# Tuning a minibinder against a GIY-YIG domain-containing protein from the Parcubacteria group

Target, GIY-YIG domain-containing protein (Parcubacteria group): MQLAWQKCLGDVWGPLLTVDLSHSHFNGMEGVYIIWQGNGPVIRVGQGIIRDRLSAHRRDTDITAYQNLYVTWAPVSAACRNGVERYLANILKPRVGDAFPNVNPIQAFLPWPWQMI

Starting binder: QSIDKIISEKYKEFVGKTIEYIDEDGNIKKAIVTKDGKDTTVSFYQKNSKGEWVLLRTEFDNPNQ

Folding the sequences together gives this model.
């Protein structure tokens, strides 16, 4: 599944802690997200209302213990979100999170060009 | 430097415009720059083999840019 992974203007990844969650871009934005440390591991994957999920993760000390956090997200239909999240959790093996959906994974392309699993 | 990156960096010049272009790999693309109040969004599309526009990503302005 091809996903429209989001960036900030200037062709840059958004910093988790400072990306402007008040921006109208997030109005009605639902899908999947990936949080990772720059030049480091994938920290968290998830799904839901993107503004709400990212706002909550900014307050999660298990995540914010990592420095240089970046985030990307992609719109995904409600029917596919759990399957895509399952797939991302399987291949990215995020350091934080448990109890990912017990569903058949739906393959999706990653936001990075050389992410071969 | 890719055309996408140039548009992304110089987006203020393109507010309210649609830019159609061909990238380095020969893909037919467009970028749509919209502003809603203070908020700017750039939507990047690529034309598929059926001639349909597929959204690749959006980028939006962030105070830390």
């Amino acid at each position: 599944m091809q996903l429209a992974w989001q960036k900030c203007l200037g062709d840059v990844w958004g910093p988790l802690l400072t990306v402007d969650l008040s921006h109208s871009h997030f109005n009605g934005m639902e899908g999947v997200y990936i949080i990772w440390q720059g030049n480091g591991p994938v920290i968290r994957v998830g799904q839901g209302i993107i503004r709400d999920r990212l706002s909550a993760h900014r307050r999660d000390t298990d995540i914010t213990a990592y420095q240089n956090l970046y985030v990307t997200w992609a719109p995904v239909s409600a029917a596919c979100r759990n399957g895509v999240e399952r797939y991302l959790a399987n291949i990215l093996k995020p350091r934080v999170g448990d109890a990912f959906p017990n569903v058949n994974p739906i393959q999706a392309f990653l936001p990075w060009p050389w992410q071969m699993i | 430097q890719s055309i996408d990156k140039i548009i992304s960096e110089k987006y203020k010049e393109f507010v309210g415009k649609t830019i159609e272009y061909i990238d380095e790999d020969g893909n037919i693309k467009k970028a749509i720059v919209t502003k809603d109040g203070k908020d700017t969004t750039v939507s990047f599309y690529q034309k598929n083999s059926k001639g349909e526009w597929v959204l690749l990503r959006t980028e939006f302005d962030n105070p830390n840019q």

All structures and effects here are computed predictions, not experimental measurements.

## Variant 1: I28->E

This edit swaps a greasy side chain for a negatively charged one at I28, in the binder's second strand. The model can't place the parent sequence on the target with any confidence, so there are no contacts to assign to I28.

The calculation is indifferent: E28 comes out about level with I28, and the parent sequence stays as it was. The variant has no reliable placement either, so the contacts can't say why the change is tolerated.

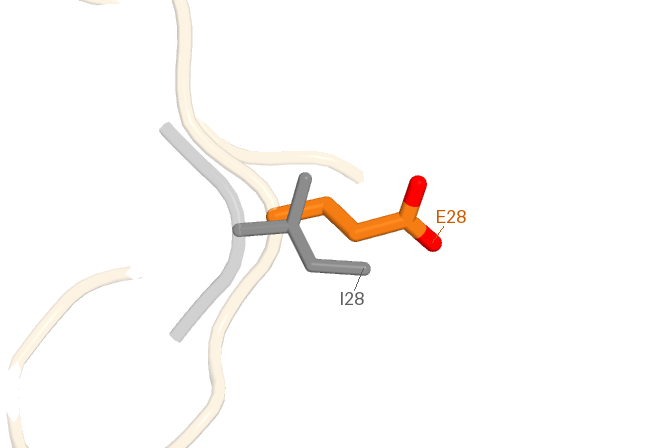
Close-up of I28->E, with the old side chain in gray and the new one in orange; target residues are blue in these views, but none is close enough to be drawn here. Only one of the repeated predictions is pictured each time, with dashes for its possible hydrogen bonds; some don't hold up in repeat predictions, and the text doesn't count them.

## Variant 2: Y11->K

Y11 is in the binder's first helix. The edit replaces a large aromatic ring with a flexible, positively charged chain. The placement is still uncertain, so what Y11 touches is unknown.

The edit is predicted to diminish binding, and Y11 is kept. No dependable contacts appear for K11. Losing the aromatic surface may be what hurts, but that rests on the chemistry of the two side chains alone.

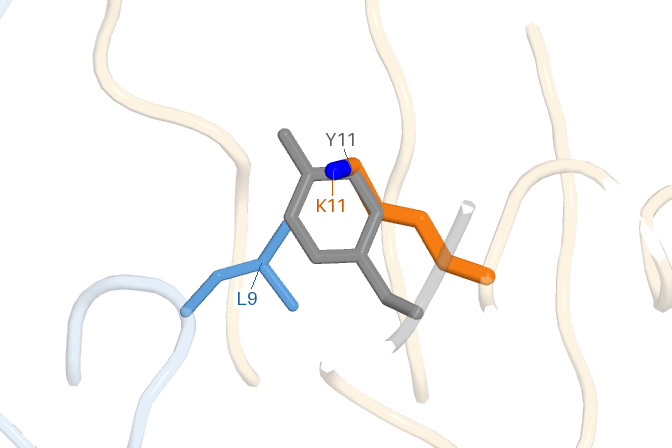
Close-up of Y11->K, with the target's L9 drawn.

## Variant 3: P63->Y

P63 lies in the loop near the binder's C-terminal end. Tyrosine brings an aromatic ring and a hydroxyl where proline has only a compact ring. Again, the parent sequence offers no trustworthy contacts at this position.

This one is computed to be neutral, so P63 stays. Y63 has no reliable contacts either. Extra size and aromaticity seem to bring no clear advantage here, though the model doesn't show why.

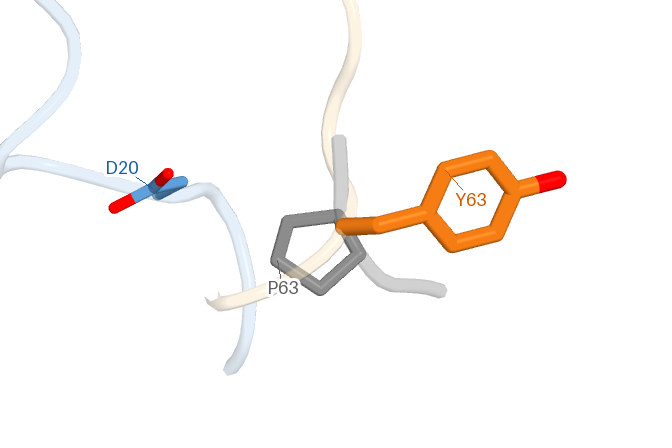
Close-up of P63->Y, with the target's D20 drawn.

## Variant 4: S8->K

S8 is in the first helix, one turn before Y11. The edit trades a small polar side chain for a long, positively charged one. With no confident placement, the partners of S8 can't be named.

The calculation sees no real difference between the two, and the parent sequence is unchanged. K8 shows no dependable contacts, so whether its charge finds a partner on the target remains open.

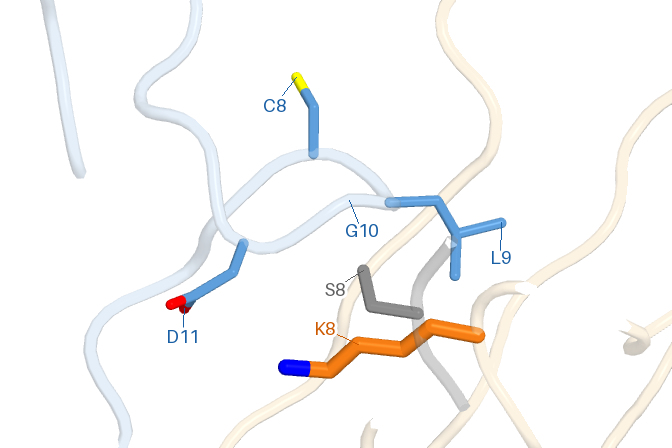
Close-up of S8->K, with the target's C8, L9, G10 and D11 drawn.

## Variant 5: F60->H

F60 is in the binder's fourth strand. Histidine keeps an aromatic ring, but a smaller and more polar one. The contacts of F60 are still unresolved in the parent sequence.

The edit is disfavored by the calculation, so F60 remains. H60 has no confident placement. The likeliest reading is that this position wants phenylalanine's larger, greasier surface, and that being aromatic is not enough.

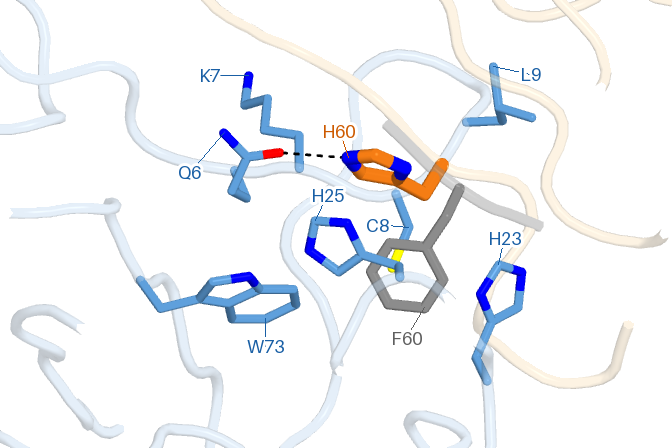
Close-up of F60->H, with the target's Q6, K7, C8, L9, H23, H25 and W73 drawn.

## Variant 6: N62->I

N62 is in the loop just after the fourth strand. Isoleucine is of similar size but purely hydrophobic, so the edit removes an amide that can form hydrogen bonds. No contacts can be assigned to N62 yet.

It is computed to be unfavorable, and N62 is retained. I62 has no reliable contacts to report. The loss of hydrogen-bonding ability is a plausible cause, but the model can't confirm it at this stage.

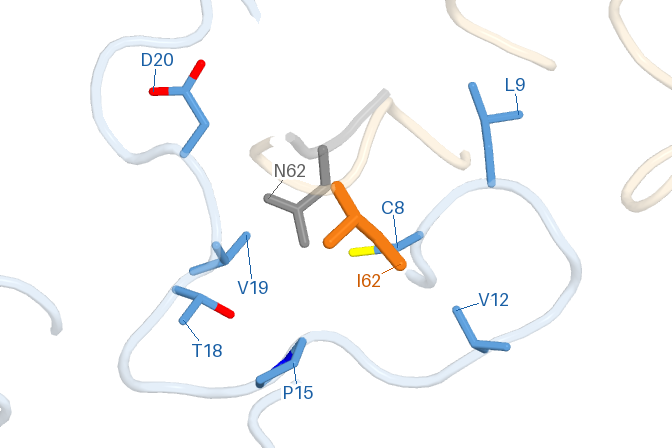
Close-up of N62->I, with the target's C8, L9, V12, P15, T18, V19 and D20 drawn.

## Variant 7: N48->D

N48 is in the binder's third strand. Aspartate is nearly the same size as asparagine, so this edit mostly adds a negative charge. The parent sequence still lacks a confident placement.

The added charge makes almost no predicted difference, and N48 stays. D48 has no dependable contacts, so there is no structural reason to offer.

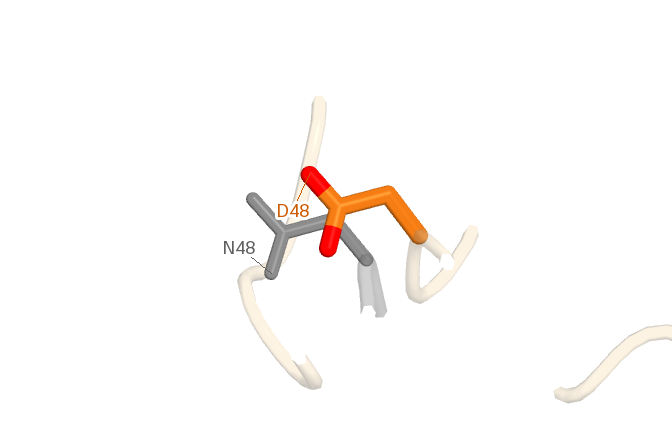
Close-up of N48->D; no target residue is close enough to be drawn.

## Variant 8: T58->Q

T58 is in the fourth strand, two residues before F60. Glutamine is longer than threonine and carries an amide. What T58 touches can't be read from the uncertain placement of the parent sequence.

The edit is predicted to boost binding, so Q58 joins the parent sequence. Contacts can now be read. The backbone of Q58 hydrogen-bonds with the backbones of the target's W5 and K7, and its side chain hydrogen-bonds to Q6. The longer polar side chain probably helps by pairing with another amide, one like partner for another.

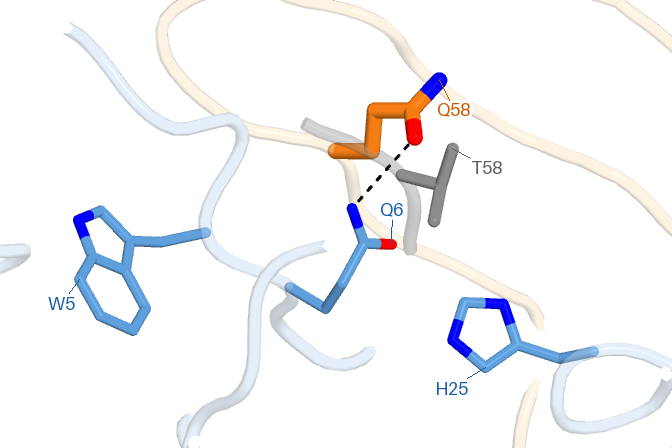
Close-up of T58->Q, with the target's W5, Q6 and H25 drawn.

## Variant 9: L55->Q

L55, earlier in the fourth strand, packs against the target's A4 in the new parent sequence. The edit puts a polar amide in place of a hydrophobic side chain.

The result is a near tie, and L55 is kept. Q55 still packs against A4, which may be why so little changes. Elsewhere, Q58 loses its hydrogen bond to Q6, and F60 no longer packs against C8.

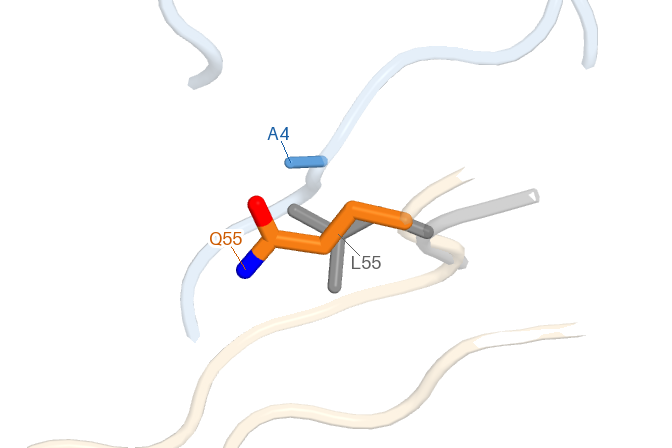
Close-up of L55->Q, with the target's A4 drawn.

## Variant 10: P63->K

This variant returns to the loop position tried as tyrosine in variant 3, now with Q58 in the parent sequence. P63 only grazes the target's D20. Lysine adds a long chain with a positive charge.

The edit is strongly favored by the calculation, and K63 is carried forward alongside Q58. K63 now packs against D20, and opposite charges are the natural explanation; tyrosine had none to offer. Other contacts shift too. The binder's D36 packs against S24, and D39 hydrogen-bonds to the backbone of S24 while sitting near the like-charged D20. In exchange, S8 loses its packing on G10 and D11, and T40 loses its packing on L9.

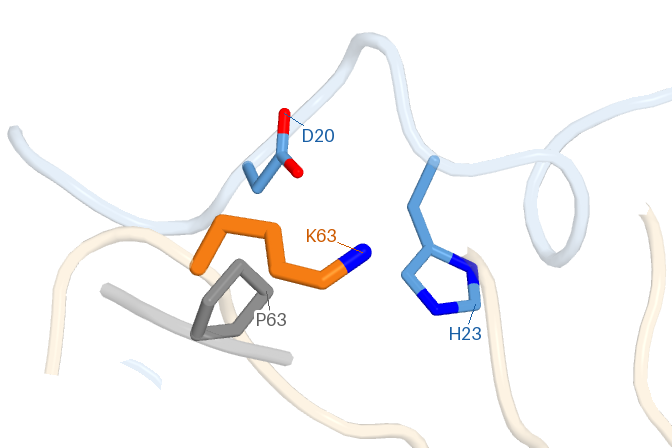
Close-up of P63->K, with the target's D20 and H23 drawn.

## Variant 11: L55->Q

The edit from variant 9 is tried again, this time with K63 present. L55 packs against A4, as before.

Now the swap is computed to be unfavorable, and L55 stays. Q55 makes only slight contact with A4, and Q58 stops packing against Q6. Two gains don't make up for this: S8 hydrogen-bonds to the backbone of G10, and K63 forms a salt bridge with D20. Leucine's hydrophobic surface is probably the better match for the small, nonpolar A4.

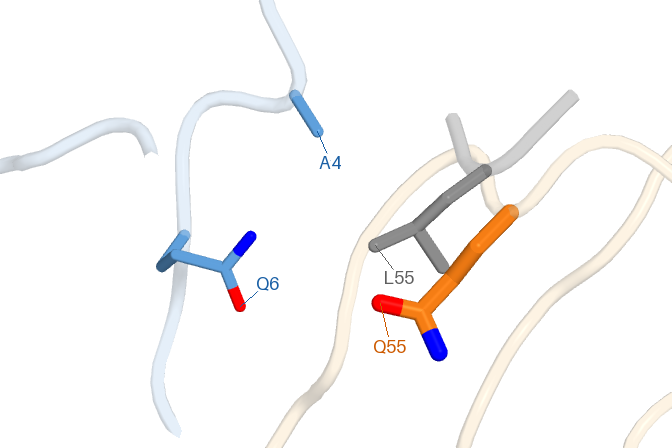
Close-up of L55->Q, with the target's A4 and Q6 drawn.

## Variant 12: E59->K

E59 sits between Q58 and F60 in the fourth strand. It packs against the target's K7, C8 and L9, and its side chain hydrogen-bonds to the backbones of G10 and D11. It also lies close to the like-charged D11, so reversing its charge looks reasonable on paper.

Even so, the edit is predicted to diminish binding, and E59 is kept. K59 does form a salt bridge with D11, but it loses the packing on C8 and both backbone hydrogen bonds. Those hydrogen bonds may be worth more than the new charge pair.

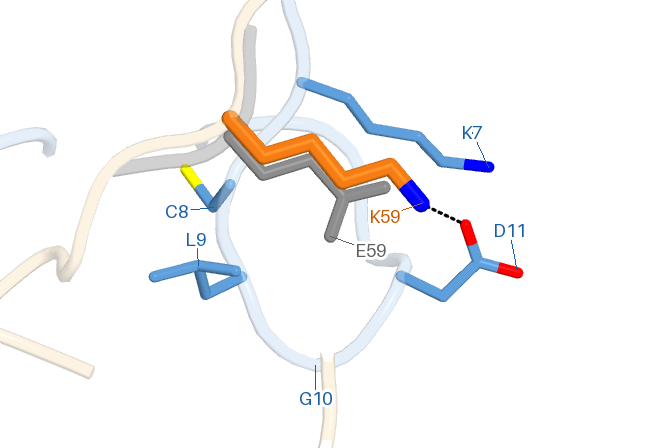
Close-up of E59->K, with the target's K7, C8, L9, G10 and D11 drawn.

## Variant 13: E59->Q

Glutamine has almost the same size as E59 but no charge. The edit therefore removes the like-charge clash with D11 while keeping a side chain that can hydrogen-bond.

The calculation disfavors it, and E59 remains. Q59 hydrogen-bonds to D11 itself and still packs on K7 and L9, but the bonds to the backbones of G10 and D11 are gone, as in the lysine variant. S8 gains hydrogen bonds with G10 and D11, while D36 and D39 lose their packing on S24, and L55 loses A4.

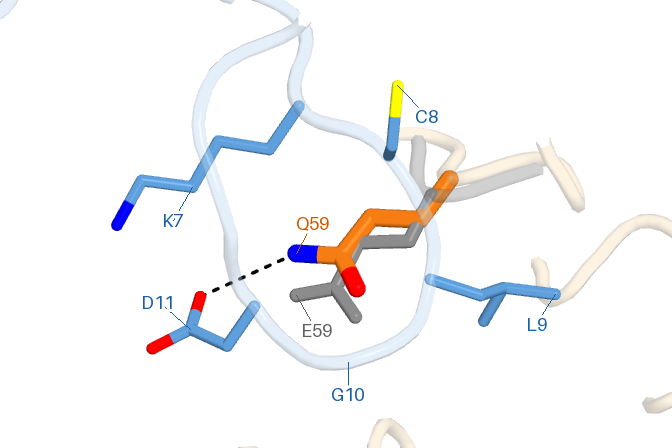
Close-up of E59->Q, with the target's K7, C8, L9, G10 and D11 drawn.

## Variant 14: E59->D

Aspartate keeps the negative charge of E59 on a shorter side chain, so this edit tests length.

It too is computed to be unfavorable, leaving E59 in place. D59 packs against K7, C8 and L9 and stays near D11, yet it makes neither backbone hydrogen bond. The shorter reach is a likely cause. All three replacements at this position lose the same pair of bonds, which makes those bonds the most consistent explanation.

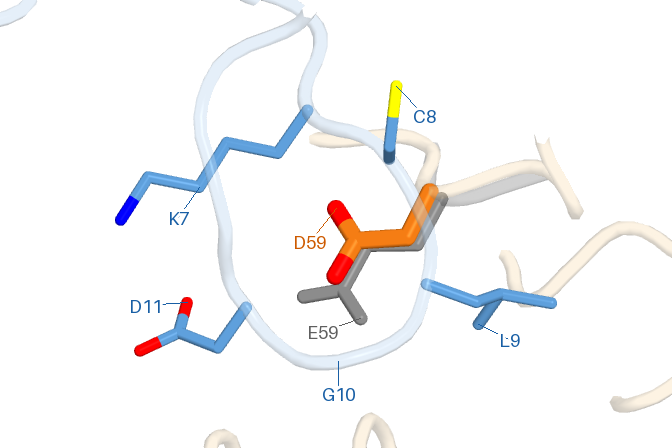
Close-up of E59->D, with the target's K7, C8, L9, G10 and D11 drawn.

## Variant 15: D39->H

D39, in the third strand, packs against the target's H23 and S24 and hydrogen-bonds to both the backbone and the side chain of S24. It also sits near the like-charged D20. Histidine would remove that repulsion.

The edit is predicted to diminish binding by a large margin, and D39 stays. Surprisingly, H39 keeps the packing and both hydrogen bonds to S24. The backbone hydrogen bond from T40 to H23 disappears, but that seems a small loss for so large an effect. The contacts don't really explain this result.

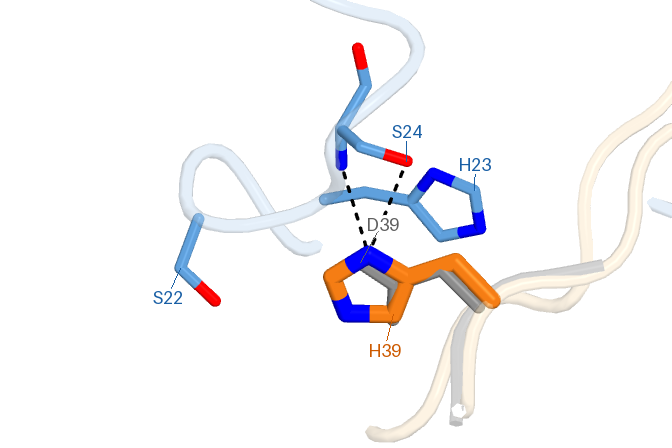
Close-up of D39->H, with the target's S22, H23 and S24 drawn.

## Variant 16: T41->S

T41, also in the third strand, brushes against the target's H23 and H25. Serine keeps the hydroxyl but drops a methyl group.

The smaller side chain is favored by the calculation, and S41 joins Q58 and K63. S41 itself has no lasting contact with the target. The changes are elsewhere: K5 forms a salt bridge with D11, S8 packs against G10 and D11, and D39 is no longer crowded by D20. D36 loses its packing on S24, and D39 loses its packing on H23. Trimming the side chain may let the binder settle slightly differently, but that is a tentative reading.

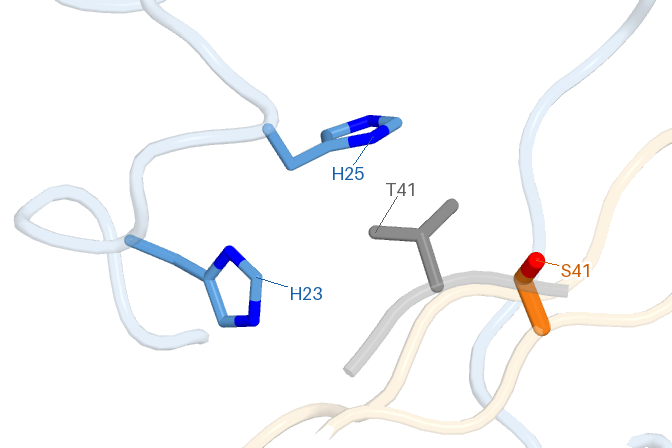
Close-up of T41->S, with the target's H23 and H25 drawn.

## The final sequence

The best design overall is the one from variant 16, carrying T58->Q/P63->K/T41->S. It is computed to be far more favorable than the starting binder, with a confidently modelled interface.

Final binder: QSIDKIISEKYKEFVGKTIEYIDEDGNIKKAIVTKDGKDTSVSFYQKNSKGEWVLLRQEFDNKNQ

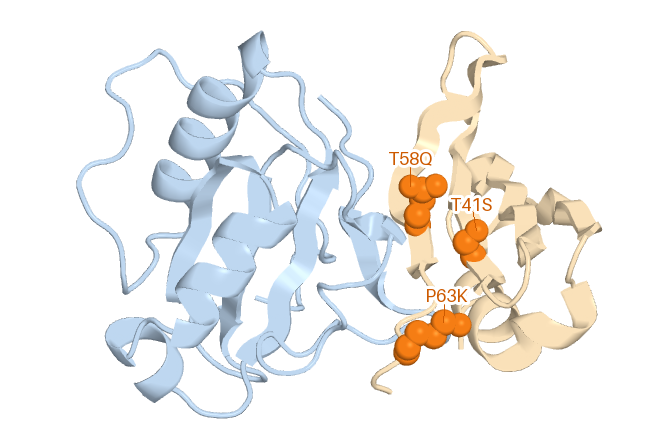
The whole final complex, with the target in pale blue, the binder in pale orange and the side chains that differ from the start as orange spheres.

## What this target wants from a binder

The predictions favor a binder whose fourth strand pairs with the target's W5 to L9 stretch. In the final model, Q58 and F60 supply the backbone hydrogen bonds, and the side chain of Q58 also reaches Q6.

Position 60 calls for a large hydrophobic aromatic. F60 packs against C8, V19, H23, H25, F26 and W73, and histidine fares worse there. Position 59 calls for glutamate, with both its length and its charge, to hydrogen-bond to the backbones of G10 and D11. Position 55 leans toward a hydrophobic side chain against A4, though glutamine is neutral in one context and unfavorable in the other.

Around the edges, the target's acidic residues favor positive partners: K63 near D20, and K5 and R57 near D11. A charge swap is not a general cure, however, as E59->K shows. Position 62 suits a polar side chain, since N62 hydrogen-bonds to the backbone of D20 and isoleucine is disfavored. Y11 packs on L9, and lysine is a poor substitute.

D39 is best left alone, even though the reason is unclear. At position 41, small looks better than bulky, on the evidence of a single edit.